Mutating a helical minibinder against an ArsR-type helix-turn-helix protein

The binder covered a patch of helices and adjoining strands on an HTH ArsR-type domain-containing protein from Spirochaetia, where hydrophobic side chains lay among serines, threonines and charged residues.

Target sequence: MHSPVEDCKALADNTRYDIVRLLLEHECCVGCLSRRLGVTISAISQHLKVLKEVDLVISEKRGYYTHYTVDRSRLVEMGESLISLAQTKRELSSCTHMERRRHQCSKKEEMGCISSKRTT

Starting binder, 68 residues: PSKEEIAEIMIEILRQALDSGDKELAEIVVQAFADYLIENLDAEELQSEAFQEVLSLMEELEAFIESQ

This is the structural model for those sequences.
């Protein structure tokens, strides 16, 4: 089970986002990704590792090379998590500040405090 | 073999590929090793000194490929 925070971290990189977009359009090996993005194969492997750790990328051996695709269901799940977060129910009394006047009214510092309330 | 032993073997192969000057071999090795790293290591293992050396040599081999 993956946390939404780890999912967001996996996509929080321009290159990784572009890898996901390309793999939604095409099934690619690391060589293809490297050429299309202008990024080294070493860097592609590190980015794909991050994406694979959140189960967003699927690998399949095709003879000599491994090809990669995006697990669309996993990407949808990530999107639904963000939608759920946006729908968090607001609590009306969540942020309150303790009234200091009550503590000071119990102190004799409230000189004339009782007679003041009679100025009604 | 341990992951460190595998990394040392990978380092030796990368050095031999670089010394050979064979562009086709270099392309094969870099892609095969990239696939291995993706499939077989976790993030902590990839950050190890041994696998960081593997990644560094892969970048050097890629620079050789591009120079041709």

All structures and binding effects here were computed, so they are plausible guesses rather than measurements. Each round mutated the baseline, meaning the best design up to that point.

1. D35L replaced an aspartate on binder helix 2 that lay against target Thr66 and hydrogen-bonded to its backbone and to target Tyr68. Modelled against the target, the variant showed a loss in affinity. Leucine still touched Thr66 but could make neither hydrogen bond, which probably mattered, and binder Gln31 and Ala34 lost their packing too.

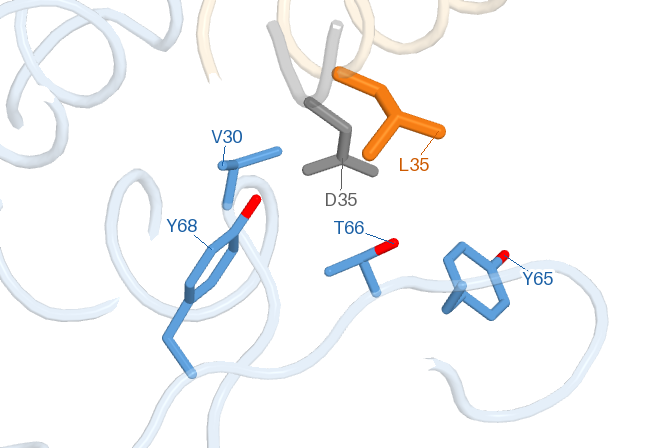
D35L beside target Thr66 and Tyr68, with the old side chain gray, the new one orange and target residues blue. Throughout, dashed lines are the polar contacts of just the one model drawn; only those that persist from model to model count as bonds in the text.

2. L55Y and E62R changed binder helix 4, where Leu55 touched target Ser42 and Gln46, and Glu62 hydrogen-bonded to the backbone of target Ile41 and Ser42. The variant was dropped, predicted to bind far worse. It had no reliable docking. Glu62 met the start of a target helix, whose exposed amides should suit arginine poorly, though the bulky tyrosine may have contributed.

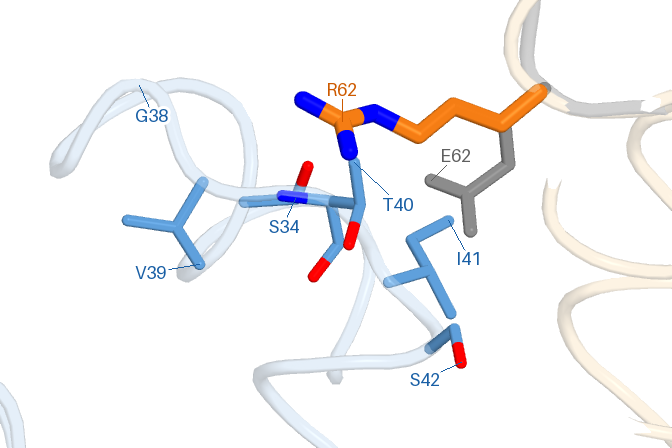
E62R, overlaid on the baseline pose, near target Thr40, Ile41 and Ser42.

3. V30T and L46A altered binder Val30, which rested on target Ile41, and Leu46 of binder helix 3, which lay against target Gln46 and Lys49. Once both were introduced, the predicted interaction weakened. The threonine kept its contact, while the alanine had no steady partner. Lost leucine packing was the likelier cause, although neither mutation was tried alone.

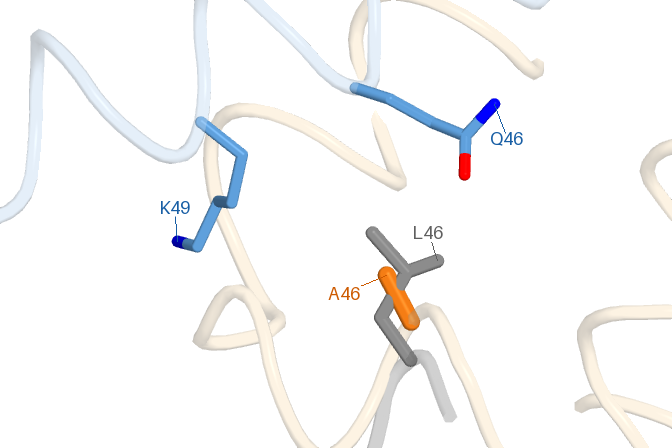
L46A with target Gln46 and Lys49.

4. D35A trimmed the binder aspartate that bridged target Thr66 and Tyr68. In the model, it appeared to leave the binder far worse at binding. Alanine only grazed those residues, and binder Leu46 and Met58 also lost contacts. Alongside round 1, this suggested that both polar bonding and reach counted here, with leucine preserving only the reach.

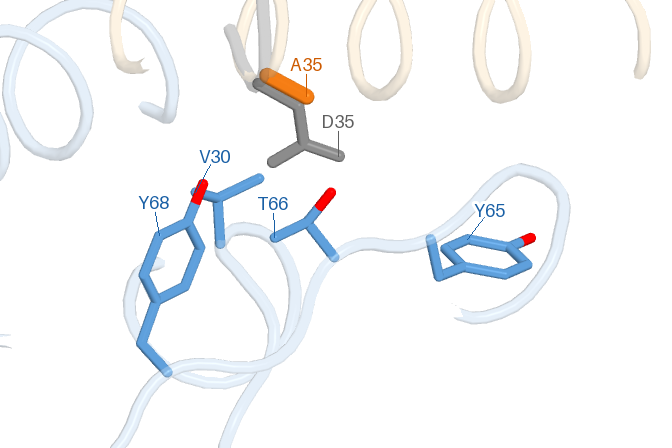
D35A with target Thr66 and Tyr68.

5. Q31L and I38V changed binder helix 2, where Gln31 touched target Val30 and Tyr65, and Ile38 nestled among target Ser45, Leu48 and Tyr68. Relative to the baseline, the pair made a poorer predicted binder. Valine kept the same partners, leucine traded target Val30 for Ile41, and binder Asp35 exchanged its bond to Tyr68 for other polar contacts. Either mutation might have nudged the helix.

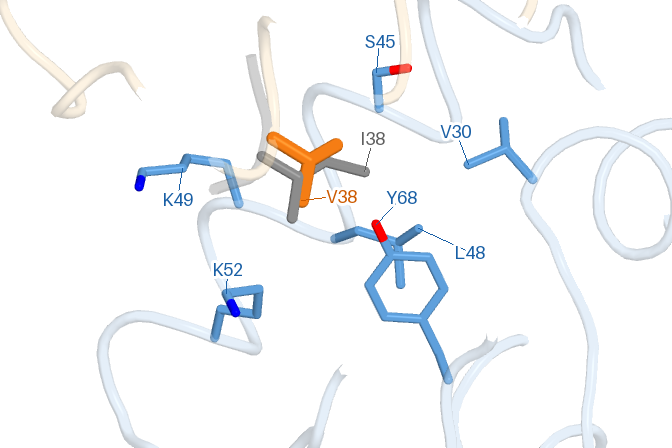
I38V among target Ser45, Leu48 and Tyr68.

6. A34V, E39M and A43L came together. Binder Ala34 sat on target Val30, binder Glu39 made a salt bridge to target Lys52 and a hydrogen bond to Ser59, and the backbone of binder Ala43 bonded to target Glu53. Predicted binding dropped sharply. The binder could not be placed with confidence, perhaps through crowding at position 34 or loss of the salt bridge.

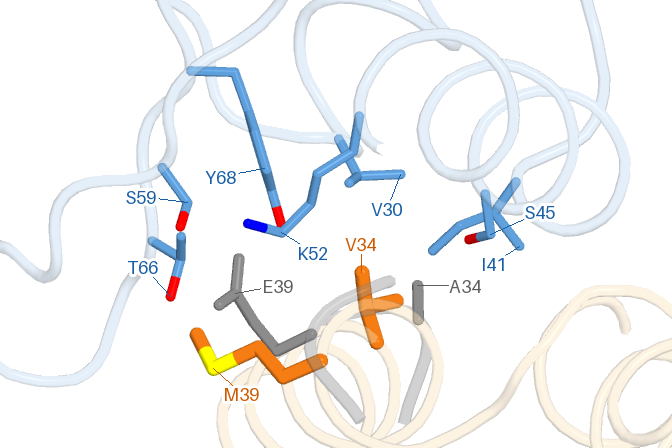
A34V and E39M with target Val30, Lys52 and Ser59.

7. Q31V replaced the binder glutamine lying against target Val30 and Tyr65. The variant showed essentially no change in computed affinity, and the baseline stayed. Valine touched the same two residues, so nonpolar packing seemed sufficient here.

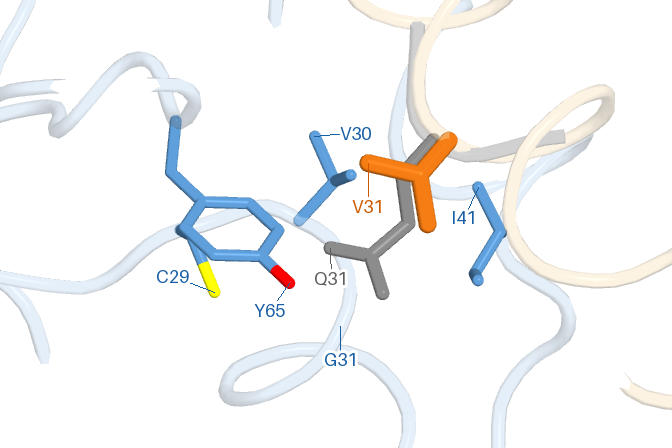
Q31V with target Val30 and Tyr65.

8. I38N and L41F changed binder Ile38, in its niche by target Leu48, and binder loop residue Leu41; both backbones hydrogen-bonded to target Lys49. This variant was set aside, with far worse predicted binding. No dependable pose emerged. Asparagine plausibly suited the largely hydrophobic niche badly, but its effect could not be separated from the phenylalanine's.

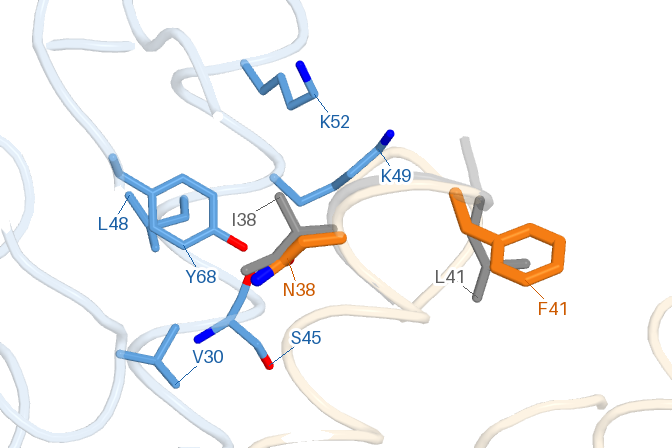
I38N and L41F, overlaid on the baseline pose, near target Leu48, Lys49 and Tyr68.

9. I38R and L46M replaced the same binder isoleucine and the leucine resting on target Gln46 and Lys49. With both introduced, the modelled interaction weakened greatly. The docking was uncertain, but arginine would have brought a long, positive side chain near target Lys49 and Lys52, probably a greater disturbance than the methionine.

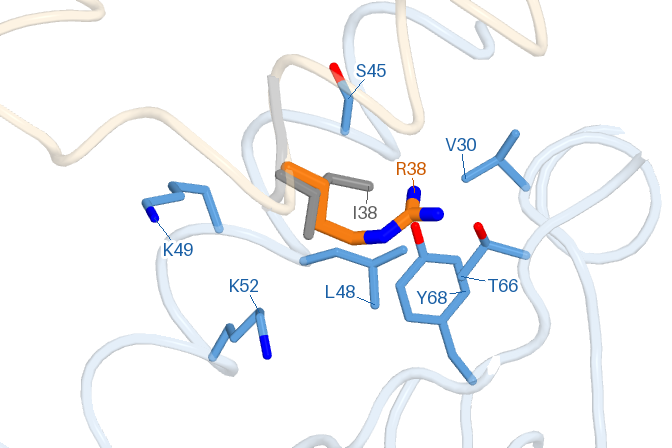
I38R, overlaid on the baseline pose, near target Leu48, Lys49 and Lys52.

10. E4P, L41V and D42S involved binder Glu4, on helix 1 with no steady target contact, and two binder loop residues: Leu41, backbone-bonded to target Lys49, and Asp42, which brushed target Lys49 and Glu53. In the model, the trio left the binder better at binding, and it became the baseline. The loop contacts persisted and binder Leu46 lost target Gln46, so contacts did not explain the gain. Removing a negative charge near Glu53 was one possibility.

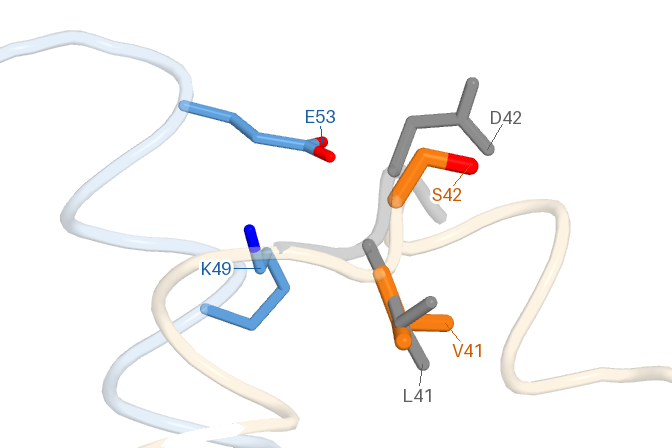
L41V and D42S with target Lys49 and Glu53.

11. E39L and E62R removed two binder glutamates, one paired with target Lys52 and the other with the backbone of target Ile41 and Ser42. Against the new baseline, they made a far poorer predicted binder. No trustworthy pose was found, as with E62R before, possibly because polar anchors at both ends of the interface were gone.

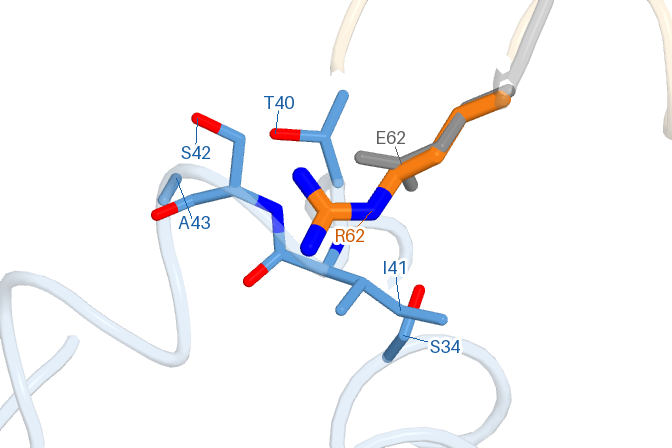
E62R, overlaid on the baseline pose, beside target Thr40, Ile41 and Ser42.

12. D35H and E62V replaced binder Asp35, bonded to target Tyr68, and binder Glu62, which capped the target helix at Ile41. Computed binding fell steeply. The binder's placement was unresolved. Valine's side chain could not accept the capping hydrogen bonds, and histidine may have been a poor substitute for aspartate.

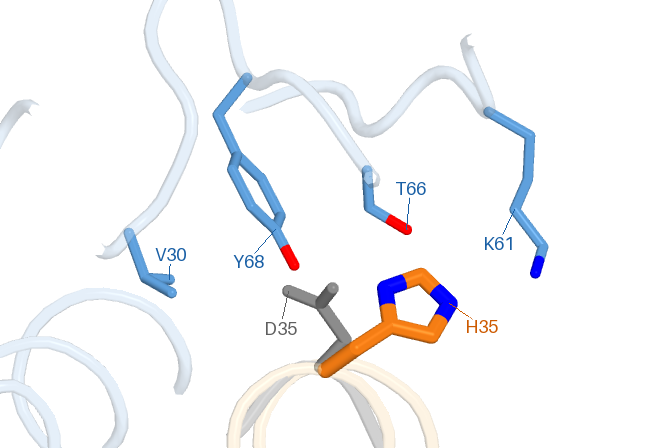
D35H, overlaid on the baseline pose, near target Lys61, Thr66 and Tyr68.

13. I38K and M58N exchanged two hydrophobic binder residues, Ile38 against target Leu48 and Tyr68, and Met58 against target Ser42. The variant showed a large loss in predicted affinity. As with asparagine and arginine at position 38, no convincing complex formed, suggesting a need for hydrophobic packing there, though each had a companion mutation.

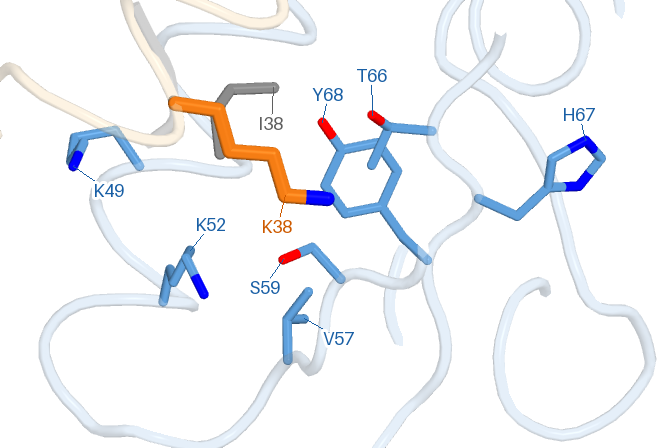
I38K, overlaid on the baseline pose, near target Lys49, Lys52 and Tyr68.

14. Q31H, D35E and E39F ran along binder helix 2, at residues whose target partners included Tyr65, Tyr68 and Lys52, respectively. The variant was discarded, expected to bind far worse. Histidine touched target Ile41 and Tyr65, the longer glutamate bonded to target Thr66 instead of Tyr68, and phenylalanine lay against Lys52 without a salt bridge. The new contacts apparently could not replace the original polar pairings.

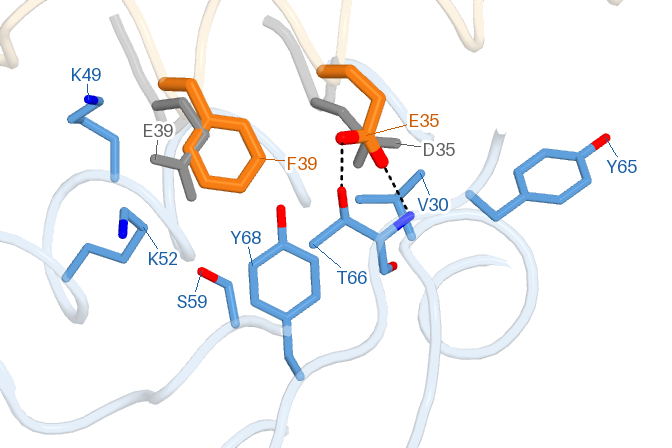
E39F and D35E with target Lys52, Ser59, Thr66 and Tyr68.

15. Q31A and I38V shortened binder Gln31, on target Val30 and Tyr65, and binder Ile38, in the niche by target Leu48. Once they were introduced, the predicted interaction weakened markedly. Alanine lost Val30, while valine kept its partners and added target Lys52. Both variants carrying I38V had now fared worse, hinting that valine underfilled the niche, but both also changed position 31.

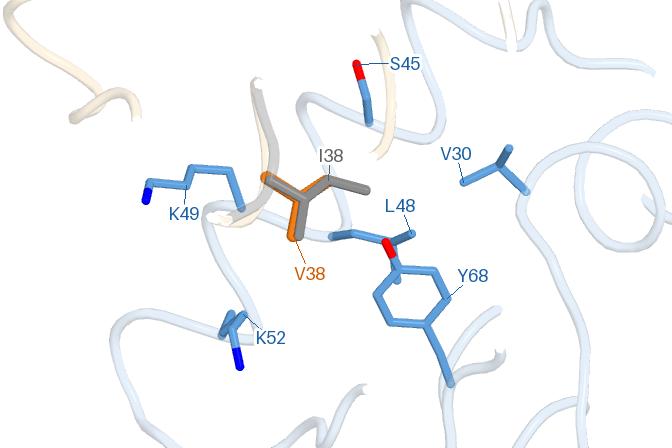
I38V with target Ser45, Leu48, Lys52 and Tyr68.

16. E27Y replaced a glutamate on binder helix 2 that had no lasting target contact. In the model, it left the binder better at binding, and it joined the baseline. Tyrosine hydrogen-bonded to target Arg35 and leaned on target Ile41, probably helping by extending the interface with both polar and hydrophobic contact.

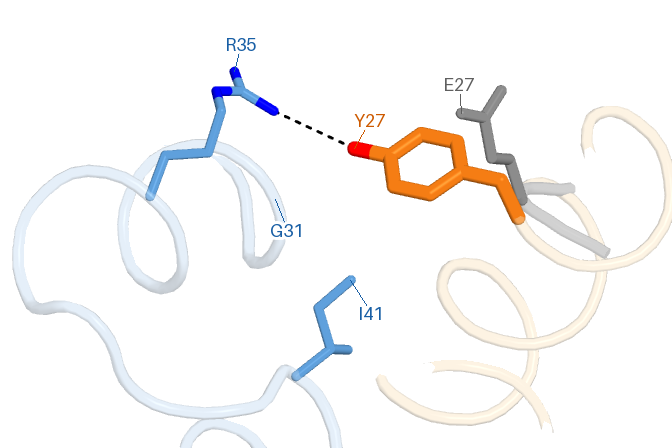
E27Y with target Gly31, Arg35 and Ile41.

17. A34Q and E59Q changed binder Ala34, against target Val30, and binder Glu59, hydrogen-bonded to target Thr40. Relative to the baseline, they made a much poorer binder in the prediction. The pose was unreliable, as when position 34 grew in round 6. Crowding was a reasonable inference, though the lost charge at 59 could also have mattered.

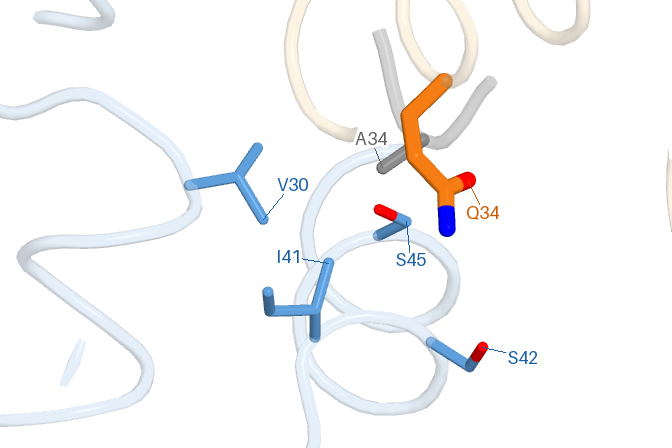
A34Q with target Val30, Ile41 and Ser45.

18. I28D and Q52R altered residues on binder helices 2 and 4, neither in steady contact with the target. Predicted binding rose, and both were carried forward. The arginine hydrogen-bonded to target Gln46, while the aspartate only skimmed target Tyr64 and Tyr65. The new bond may have helped, but neither mutation was isolated.

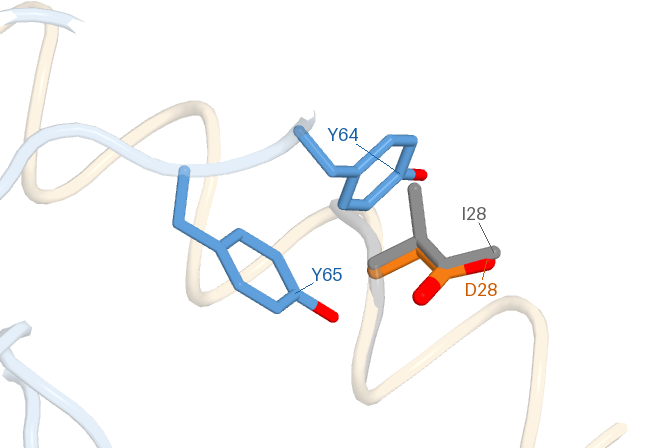
I28D with target Tyr64 and Tyr65.

19. E62Q neutralized the binder glutamate bonded to the backbone of target Ile41 and Ser42. The variant showed about the same computed affinity and was not adopted. Glutamine kept the Ile41 bond and swapped Ser42 for target Ser34; meanwhile target Gln46 lost its bond to binder Arg52 and regained contact with binder Leu46. Accepting hydrogen bonds seemed more important than charge at position 62.

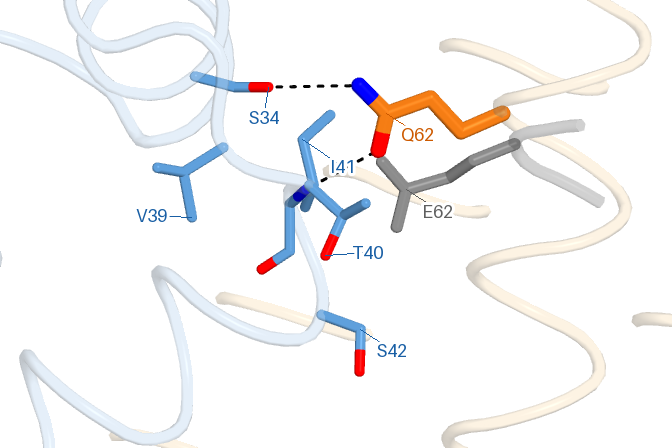
E62Q with target Ser34, Ile41 and Ser42.

The best design came from round 18. It carried E4P, E27Y, I28D, L41V, D42S and Q52R, had a confidently modelled interface, and was predicted to bind far better than the start.

Final binder: PSKPEIAEIMIEILRQALDSGDKELAYDVVQAFADYLIENVSAEELQSEAFREVLSLMEELEAFIESQ

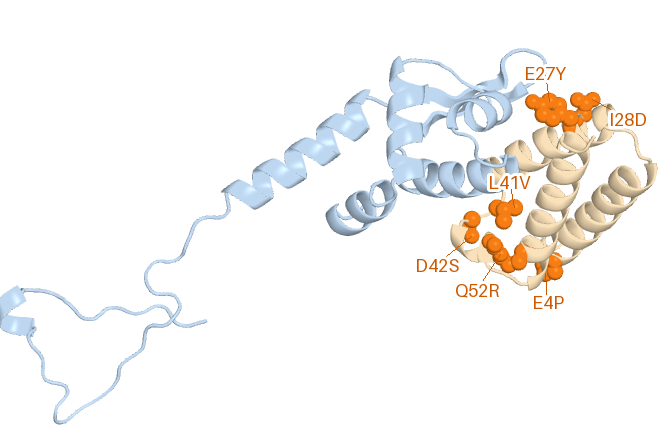
The final complex, with the target pale blue, the binder pale orange and side chains differing from the start as orange spheres.

The predictions favored keeping the original core and building at its edges. On binder helix 2, that meant a small Ala34 against target Val30, Asp35 for target Thr66 and Tyr68, hydrophobic Ile38 by target Leu48, and Glu39 opposite target Lys52. Of these, only Asp35 was tested alone. On helices 3 and 4, they favored Leu46 against target Lys49 and a hydrogen-bond acceptor, glutamate or glutamine, at position 62 for the backbone of target Ile41.

At the edges, binder position 31 tolerated valine, Tyr27 reaching target Arg35 and Ile41 gave the one predicted gain traceable to a single mutation, and Arg52 and the revised loop were favored only within combinations. The changes to avoid, by these predictions, were replacing Asp35, enlarging Ala34, putting polar or smaller residues at 38 or hydrophobic ones at 39, and placing arginine or valine at 62.